The starting design was a nanobody modelled against an ABM domain-containing protein from Vibrionaceae, lying across the target's helices and an adjoining loop and strand.

Target sequence: MLSVVAFITPKSEFYAECKQKAEGILTATRGEAGCLRFELYENKAKDQLILVENWVDQAALDEHYSQPYITPIFEFYKTALTQEPQIHKMINVEG

Starting nanobody: QVQLQESGGGLVQPGGSLRLSCAASGTTYPRPYMGWYRQAPGKERELVASILADILEMYAESVEGRFTISRDNVKNTLYLQMNSLKPEDTAMYYCRDQIDDSWGQGTQVTVSS

This is the structural model for those sequences.
């Protein structure tokens, strides 16, 4: 199981559109055979979008990035973000 | 375990071009999120360019229009084409796997007349 957190930091004038684009892929992404969790959050200030994800393995995550519905979002994000997406693999600290 | 090795650095005159390469080994899967960073003497390491899923390319403002990031998923190799080089582009250039947080050892680029 691969655990991932992604931070998306839109320019303020594009925040609502960036959020809408991310919302638009939730159902399709959760339908991918290798997707175990795909949840979109925003912080209280509403200036950052956060995705919390679980995937069966690395190949499942790579397949997600190859999906055709990713293309329009990333094309929009090219000019809509203040910085590159911050994406981290996480290791569970069980105890 | 992913291992990264840069090449293609060197000495070049202002206005010249270089193409950096970064070979990824230790995996059979394409690396979905790669970046080039640079560090000049006495400066902090800074992002130069990144590419996510072969679609989301982002560039530092200082290099936009002059540098192009790309990759060959068959060879698992990342490239940085650097055109119209300026003395301020002089730095050690590093390849990074943005998700695994793996770094290469770097390749020196020196732009001097």

Numbering runs sequentially along each chain, without an antibody scheme. In CDR2, the binder's Leu52, Ala53, Ile55 and Leu56 gathered around target Phe74, while Met58 lay along a target loop. CDR1 reached the helix bearing target Tyr65, and CDR3 met the strand bearing target Ile87 and Lys89. All structures, and all gains or losses in binding, were computed rather than measured. Each variant was compared with its parent, the best design up to that point.

The first variant was Y29G/I99F. Tyr29 in CDR1 had rested on target Ala59, and Ile99 in CDR3 on target Ile87 and Lys89. With both mutations in place, the binder was predicted to underperform the parent. Phe99 extended to target Leu61 and Tyr65, but Gly29 made no lasting contact, and Asp100 lost its salt bridge to target Lys89. These losses may have outweighed the ring's wider reach.

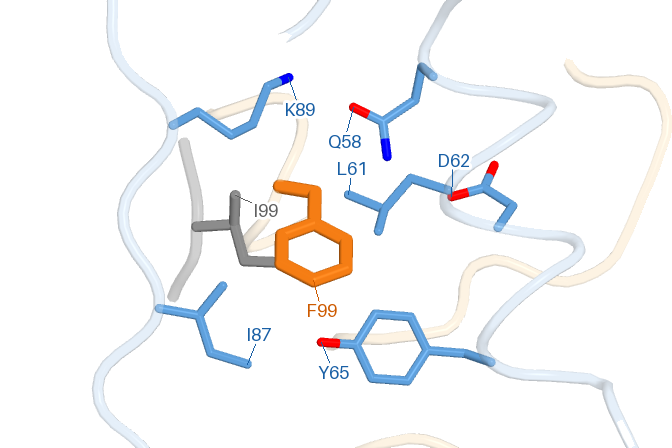
I99F near target Leu61, Tyr65, Ile87 and Lys89, with the old side chain gray, the new one orange and target residues blue. Throughout, dashed lines are the polar contacts of just the one model drawn; the description keeps to bonds found in a majority of the models.

Y29H/Y33L changed two CDR1 tyrosines. Tyr29 had touched target Ala59, while Tyr33 lay against target Pro85 and Ile87 and hydrogen-bonded to the Pro85 backbone. The models suggested a far less potent binder, and no reliable pose emerged. Leucine cannot make that hydrogen bond, although either mutation could have been responsible.

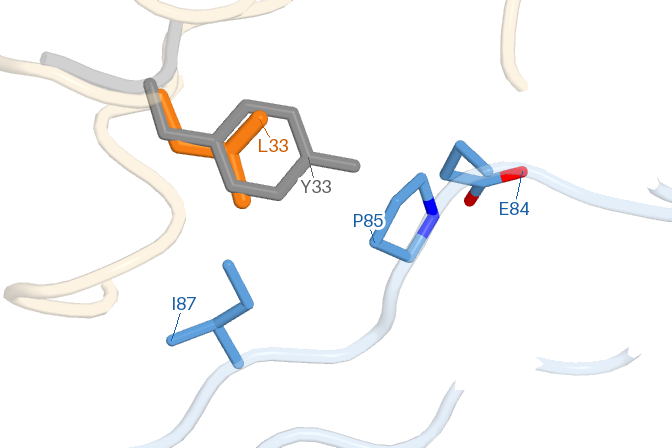
Y33L, laid onto the parent's pose, beside target Glu84, Pro85 and Ile87.

Y33A removed the same ring and hydroxyl from target Pro85 and Ile87, this time alone. By the calculation, this variant plausibly bound worse. Ala33 only grazed target Ile87. New contacts from Ser50 to target Glu84 and from Gln98 to the target Ile87 backbone apparently could not replace the tyrosine.

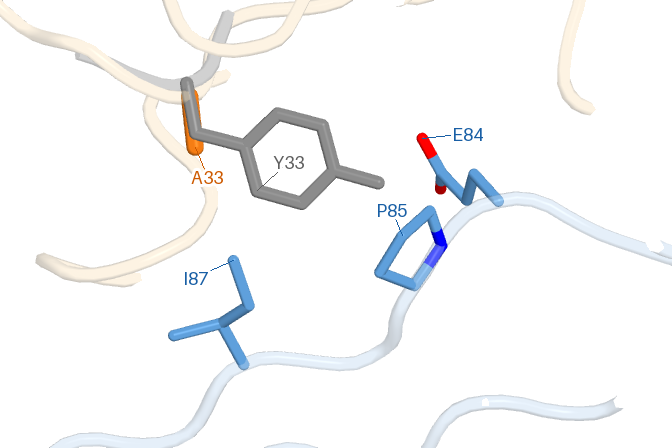
Y33A with target Glu84, Pro85 and Ile87.

S50H enlarged a CDR2 serine that had just brushed target Glu84. It appeared to impair predicted binding severely. The complex could not be modelled with confidence, perhaps because an imidazole needs more room than this position offered.

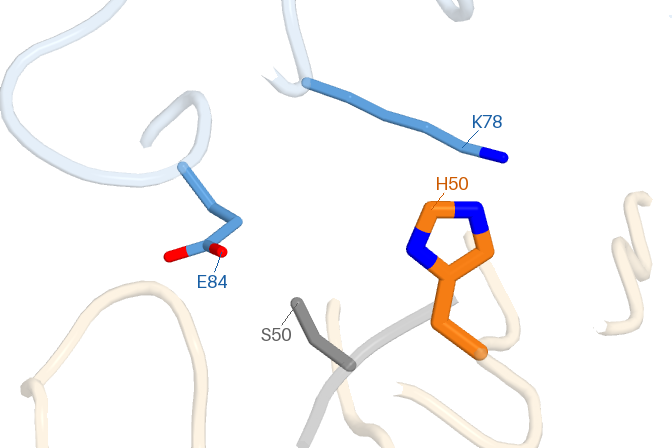
S50H with target Lys78 and Glu84.

L52R/M58Y altered two CDR2 residues. Leu52 had nestled among target Tyr65, Phe74 and Ile87, and Met58 against target Leu81, Gln83 and Glu84. The computed verdict was greatly reduced binding. No dependable pose was found. Burying a charge among nonpolar groups is costly, which made Arg52 a suspect, though Tyr58 could not be cleared.

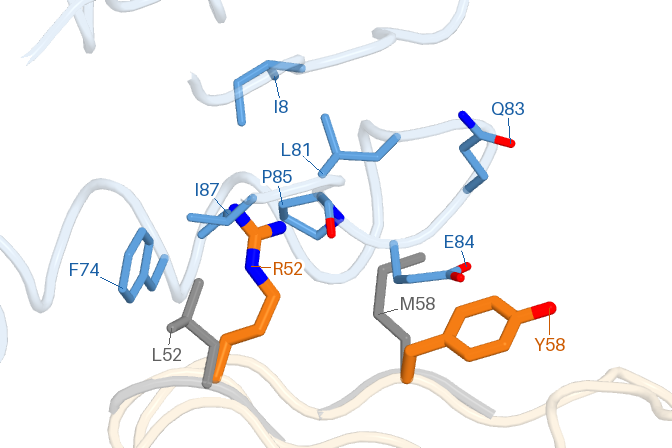
L52R/M58Y, laid onto the parent's pose, near target Phe74, Leu81, Glu84 and Ile87.

L52T changed only the leucine among target Tyr65, Phe74 and Ile87. The variant was predicted to fall far short of the parent, and its placement was uncertain. Threonine is shorter and more polar, and probably left this hydrophobic patch poorly covered.

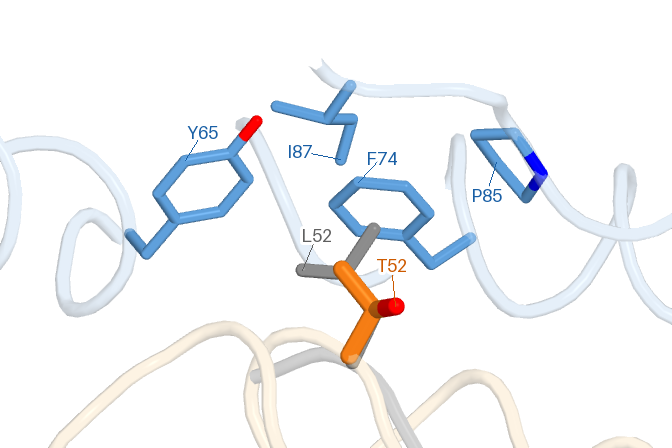
L52T with target Tyr65, Phe74, Pro85 and Ile87.

R31H replaced a CDR1 arginine that had no persistent target contact. It was computed to make the binder much less potent, with no trustworthy pose. The parent's contacts did not explain this.

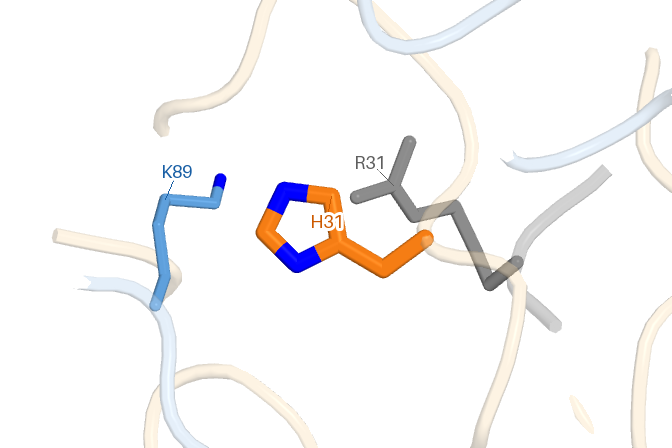
R31H with target Lys89.

Y29F/I99A took the hydroxyl from Tyr29, which lay on target Ala59, and shortened Ile99, which lay on target Ile87 and Lys89. In the model, the pair plausibly bound far worse, and no orientation was convincing. Lost nonpolar bulk at position 99 was a possible cause, but the mutations were not separated.

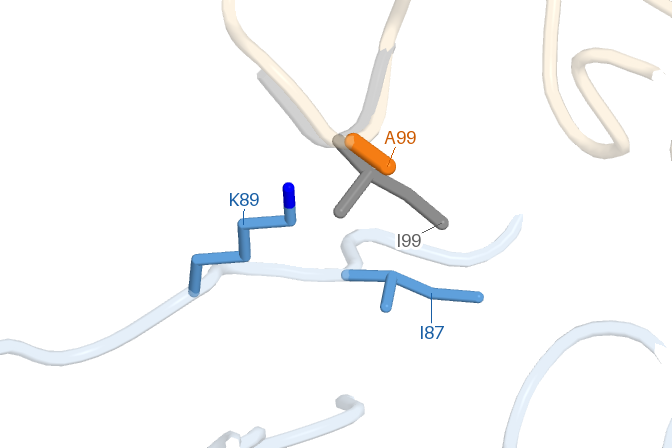
I99A, laid onto the parent's pose, beside target Ile87 and Lys89.

M58F/D100N changed the methionine lying along target Leu81, Gln83 and Glu84, together with the CDR3 aspartate paired with target Lys89. It appeared to improve predicted binding and became the parent. Phe58 kept the loop contacts and added target Pro85, while Asn100 held target Lys89 through a hydrogen bond. Ile55 lost its backbone hydrogen bond to target Lys78. Aromatic rings pack well against proline, and a neutral amide is easier to desolvate than a carboxylate, so either mutation might have helped.

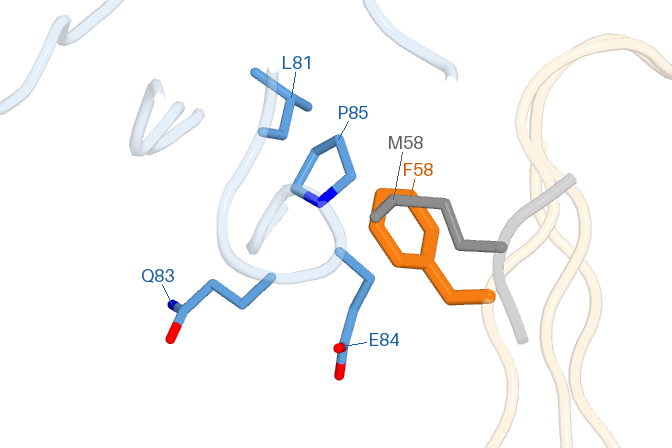
M58F with target Leu81, Gln83, Glu84 and Pro85.

P30Y replaced a CDR1 proline at the fringe of target Asp62. The computed verdict was essentially unchanged binding, and the mutation was not kept. Tyr30 settled against target Asp62, but Pro32 lost contact with that residue, Arg31 lost the salt bridge it had by then formed to it, and Tyr29 left target Ala59. Gains and losses seemed to cancel.

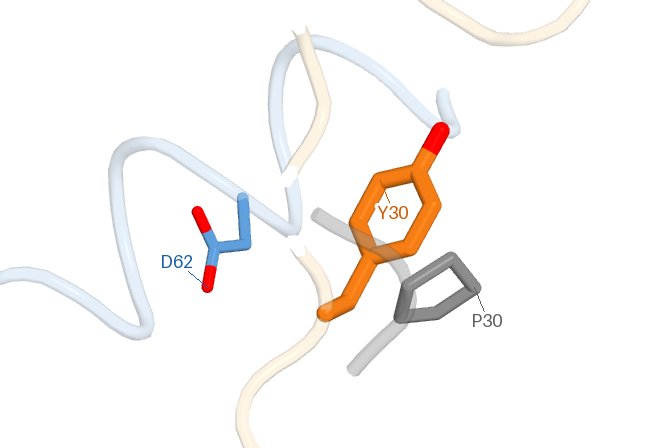
P30Y with target Asp62.

I99D put a carboxylate where isoleucine now touched target Leu61, Ile87 and Lys89. The binder was predicted to perform less well than its parent. Asp99 hydrogen-bonded to target Gln58 and, through the backbone, to target Lys89, but it sat near the like charge of target Asp62. Repulsion and lost hydrophobic packing probably outweighed those bonds.

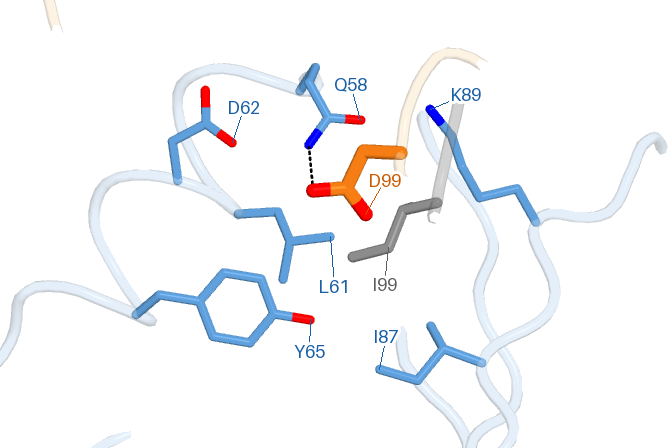
I99D with target Gln58, Leu61, Asp62, Ile87 and Lys89.

R31Y/Y33L replaced the arginine paired with target Asp62 and the tyrosine that engaged target Ile87 and the Pro85 backbone. Modelling indicated much lower potency and gave no secure pose. A salt bridge and a hydrogen bond had been removed together, and both losses may have mattered.

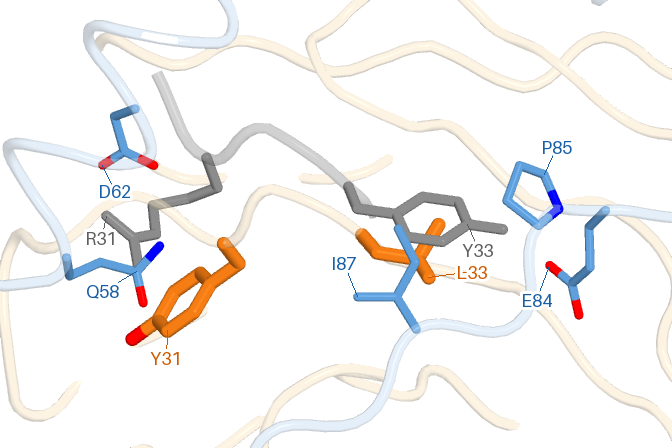
R31Y/Y33L with target Asp62, Glu84, Pro85 and Ile87.

L52V/I55T trimmed two CDR2 side chains. Leu52 had touched target Tyr65, Phe74 and Pro85, and Ile55 target Thr71, Phe74 and Glu75. As modelled, the variant plausibly bound much more weakly. Val52 no longer reached target Pro85, and Thr55 retained only target Glu75. The smaller residues probably thinned the nonpolar cover around target Phe74.

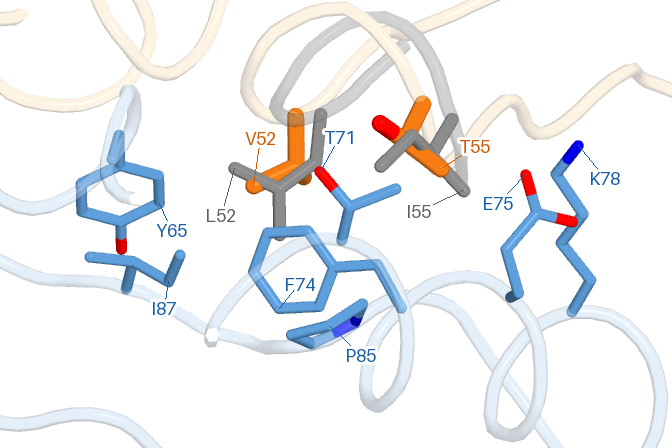
L52V/I55T with target Tyr65, Thr71, Phe74, Glu75 and Pro85.

L52Y placed a larger residue where leucine met target Tyr65, Phe74 and Pro85. It appeared to damage predicted binding badly. Tyr52 packed against target Tyr65, Ile70, Thr71 and Phe74 and hydrogen-bonded to the Tyr65 backbone, but the binder shifted. Tyr33 lost its bond to target Pro85, and Ala53 left target Phe74. The ring apparently fitted only by displacing its neighbors.

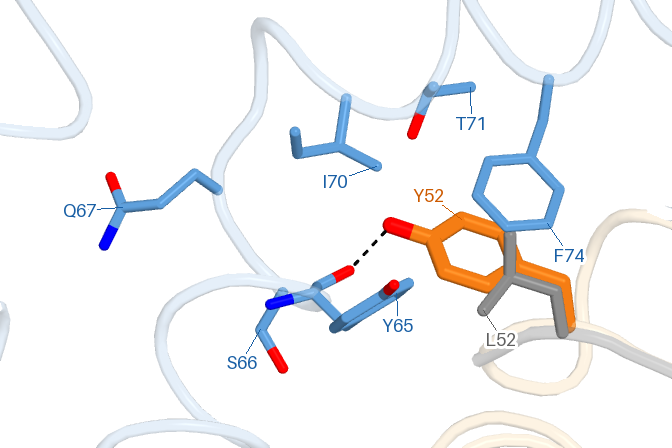
L52Y near target Tyr65, Ile70, Thr71 and Phe74, with the old binder laid onto the new pose.

R31K exchanged one cation for another at the salt bridge to target Asp62. The computed verdict was improved binding, and the mutation was carried forward. Lys31 kept the bridge and also packed against the aspartate. Tyr29 gained a hydrogen bond to target Glu63, and Tyr33 met target Glu84 while giving up its bond to target Pro85. Phe58 lost target Leu81 and Gln83. The slimmer lysine may have let CDR1 settle more closely onto the acidic helix.

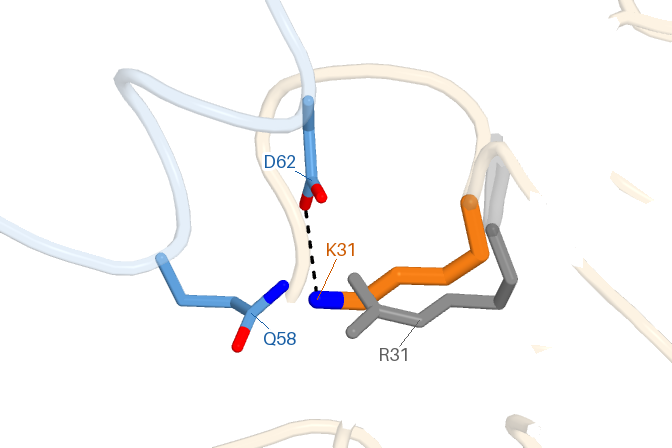
R31K with target Gln58 and Asp62.

P30V/I55R changed the proline skimming target Asp62 and the isoleucine lying on target Thr71, Phe74, Glu75 and Lys78. The variant was predicted to trail the parent by a wide margin. Val30 remained peripheral, and Arg55 hydrogen-bonded to target Thr71 and the Tyr65 backbone. However, Tyr29 lost target Glu63, and the Lys31 salt bridge broke. Either a less constrained CDR1 or the long arginine could have disturbed them.

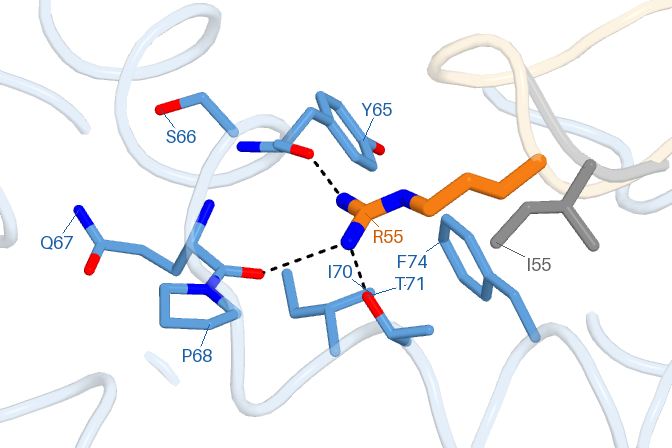
I55R with target Tyr65, Ile70, Thr71 and Phe74.

P32L/I99R replaced the CDR1 proline resting on target Asp62 and Tyr65 and the isoleucine on target Leu61 and Ile87. The calculation pointed to a far less potent binder, without a credible pose. Leu32 may have reshaped the loop, or Arg99 may have been ill suited to a nonpolar site near target Lys89.

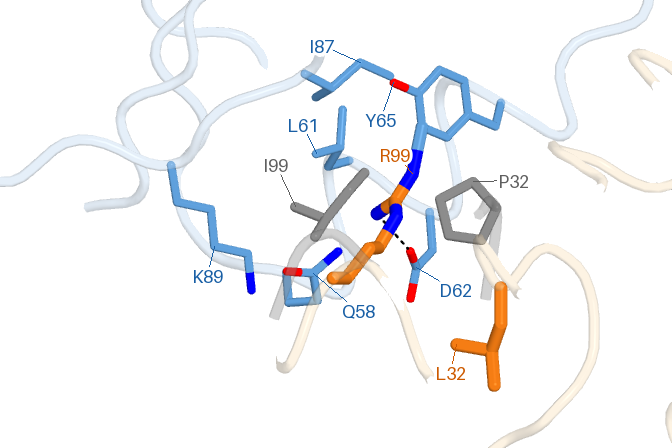
P32L/I99R with target Leu61, Asp62, Tyr65, Ile87 and Lys89.

L52Y was tried again in the Lys31 parent, where leucine touched target Tyr65, Phe74, Pro85 and Ile87. This variant plausibly bound far worse, according to the model. No firm pose was obtained, again consistent with a site too tight for tyrosine.

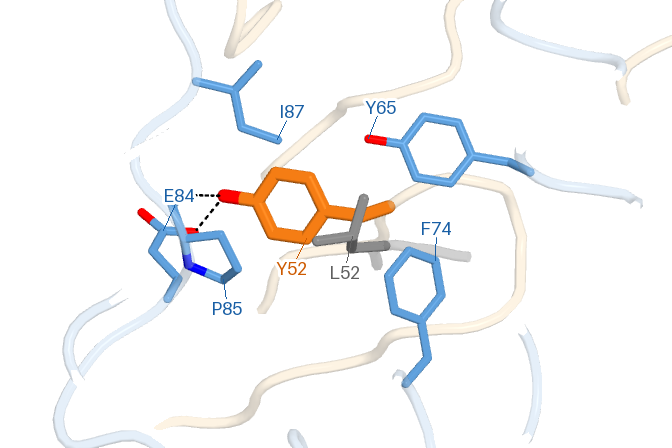
L52Y with target Tyr65, Phe74, Pro85 and Ile87.

D54G removed a CDR2 side chain that had no regular contact with the target. It appeared to improve predicted binding and was retained. Gly54 made no steady contact either, but neighboring Ala53 gained packing against target Tyr65. The effect was presumably indirect, since glycine permits backbone angles that can relax a turn.

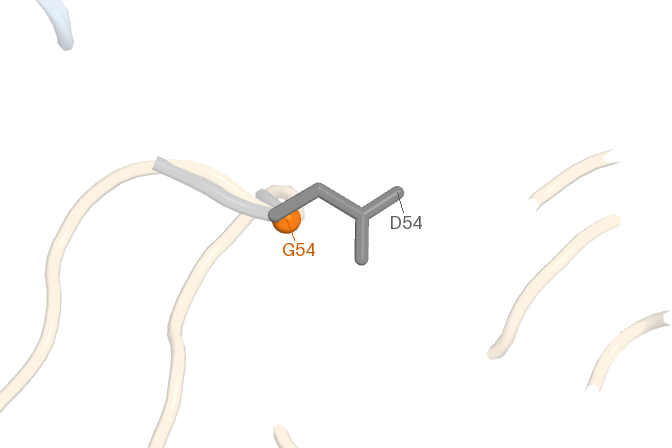
D54G, with no target residue close enough to be drawn.

The best design overall was therefore R31K/D54G/M58F/D100N. It was predicted to bind far better than the starting nanobody, with a confidently modelled interface.

Final nanobody: QVQLQESGGGLVQPGGSLRLSCAASGTTYPKPYMGWYRQAPGKERELVASILAGILEFYAESVEGRFTISRDNVKNTLYLQMNSLKPEDTAMYYCRDQINDSWGQGTQVTVSS

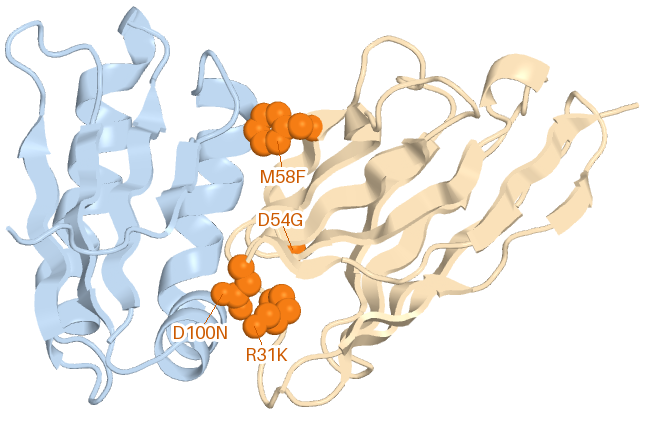
The final complex, with the target pale blue, the binder pale orange and side chains that differ from the start as orange spheres.

The predictions favored a close-fitting nonpolar core around target Tyr65, Phe74, Pro85 and Ile87, supplied by the binder's Leu52, Ala53, Ile55 and Leu56. Leucine was preferred at position 52 over everything tried, and isoleucine at position 99, facing target Leu61 and Ile87. They also favored Tyr33 and a small Ser50, both finally hydrogen-bonded to target Glu84, and a flexible glycine at position 54. Phe58 against target Pro85 and Asn100 beside target Gln58 and Lys89 were supported only as a pair.

At the acidic edge formed by target Asp62 and Glu63, the models favored lysine at binder position 31, flanked by Tyr29 and Pro32, while position 30 tolerated tyrosine. They argued against shrinking, enlarging or charging the core residues, crowding position 50, removing the ring at position 33, or placing a carboxylate near target Asp62. New hydrogen bonds did not rescue variants that gave up established packing.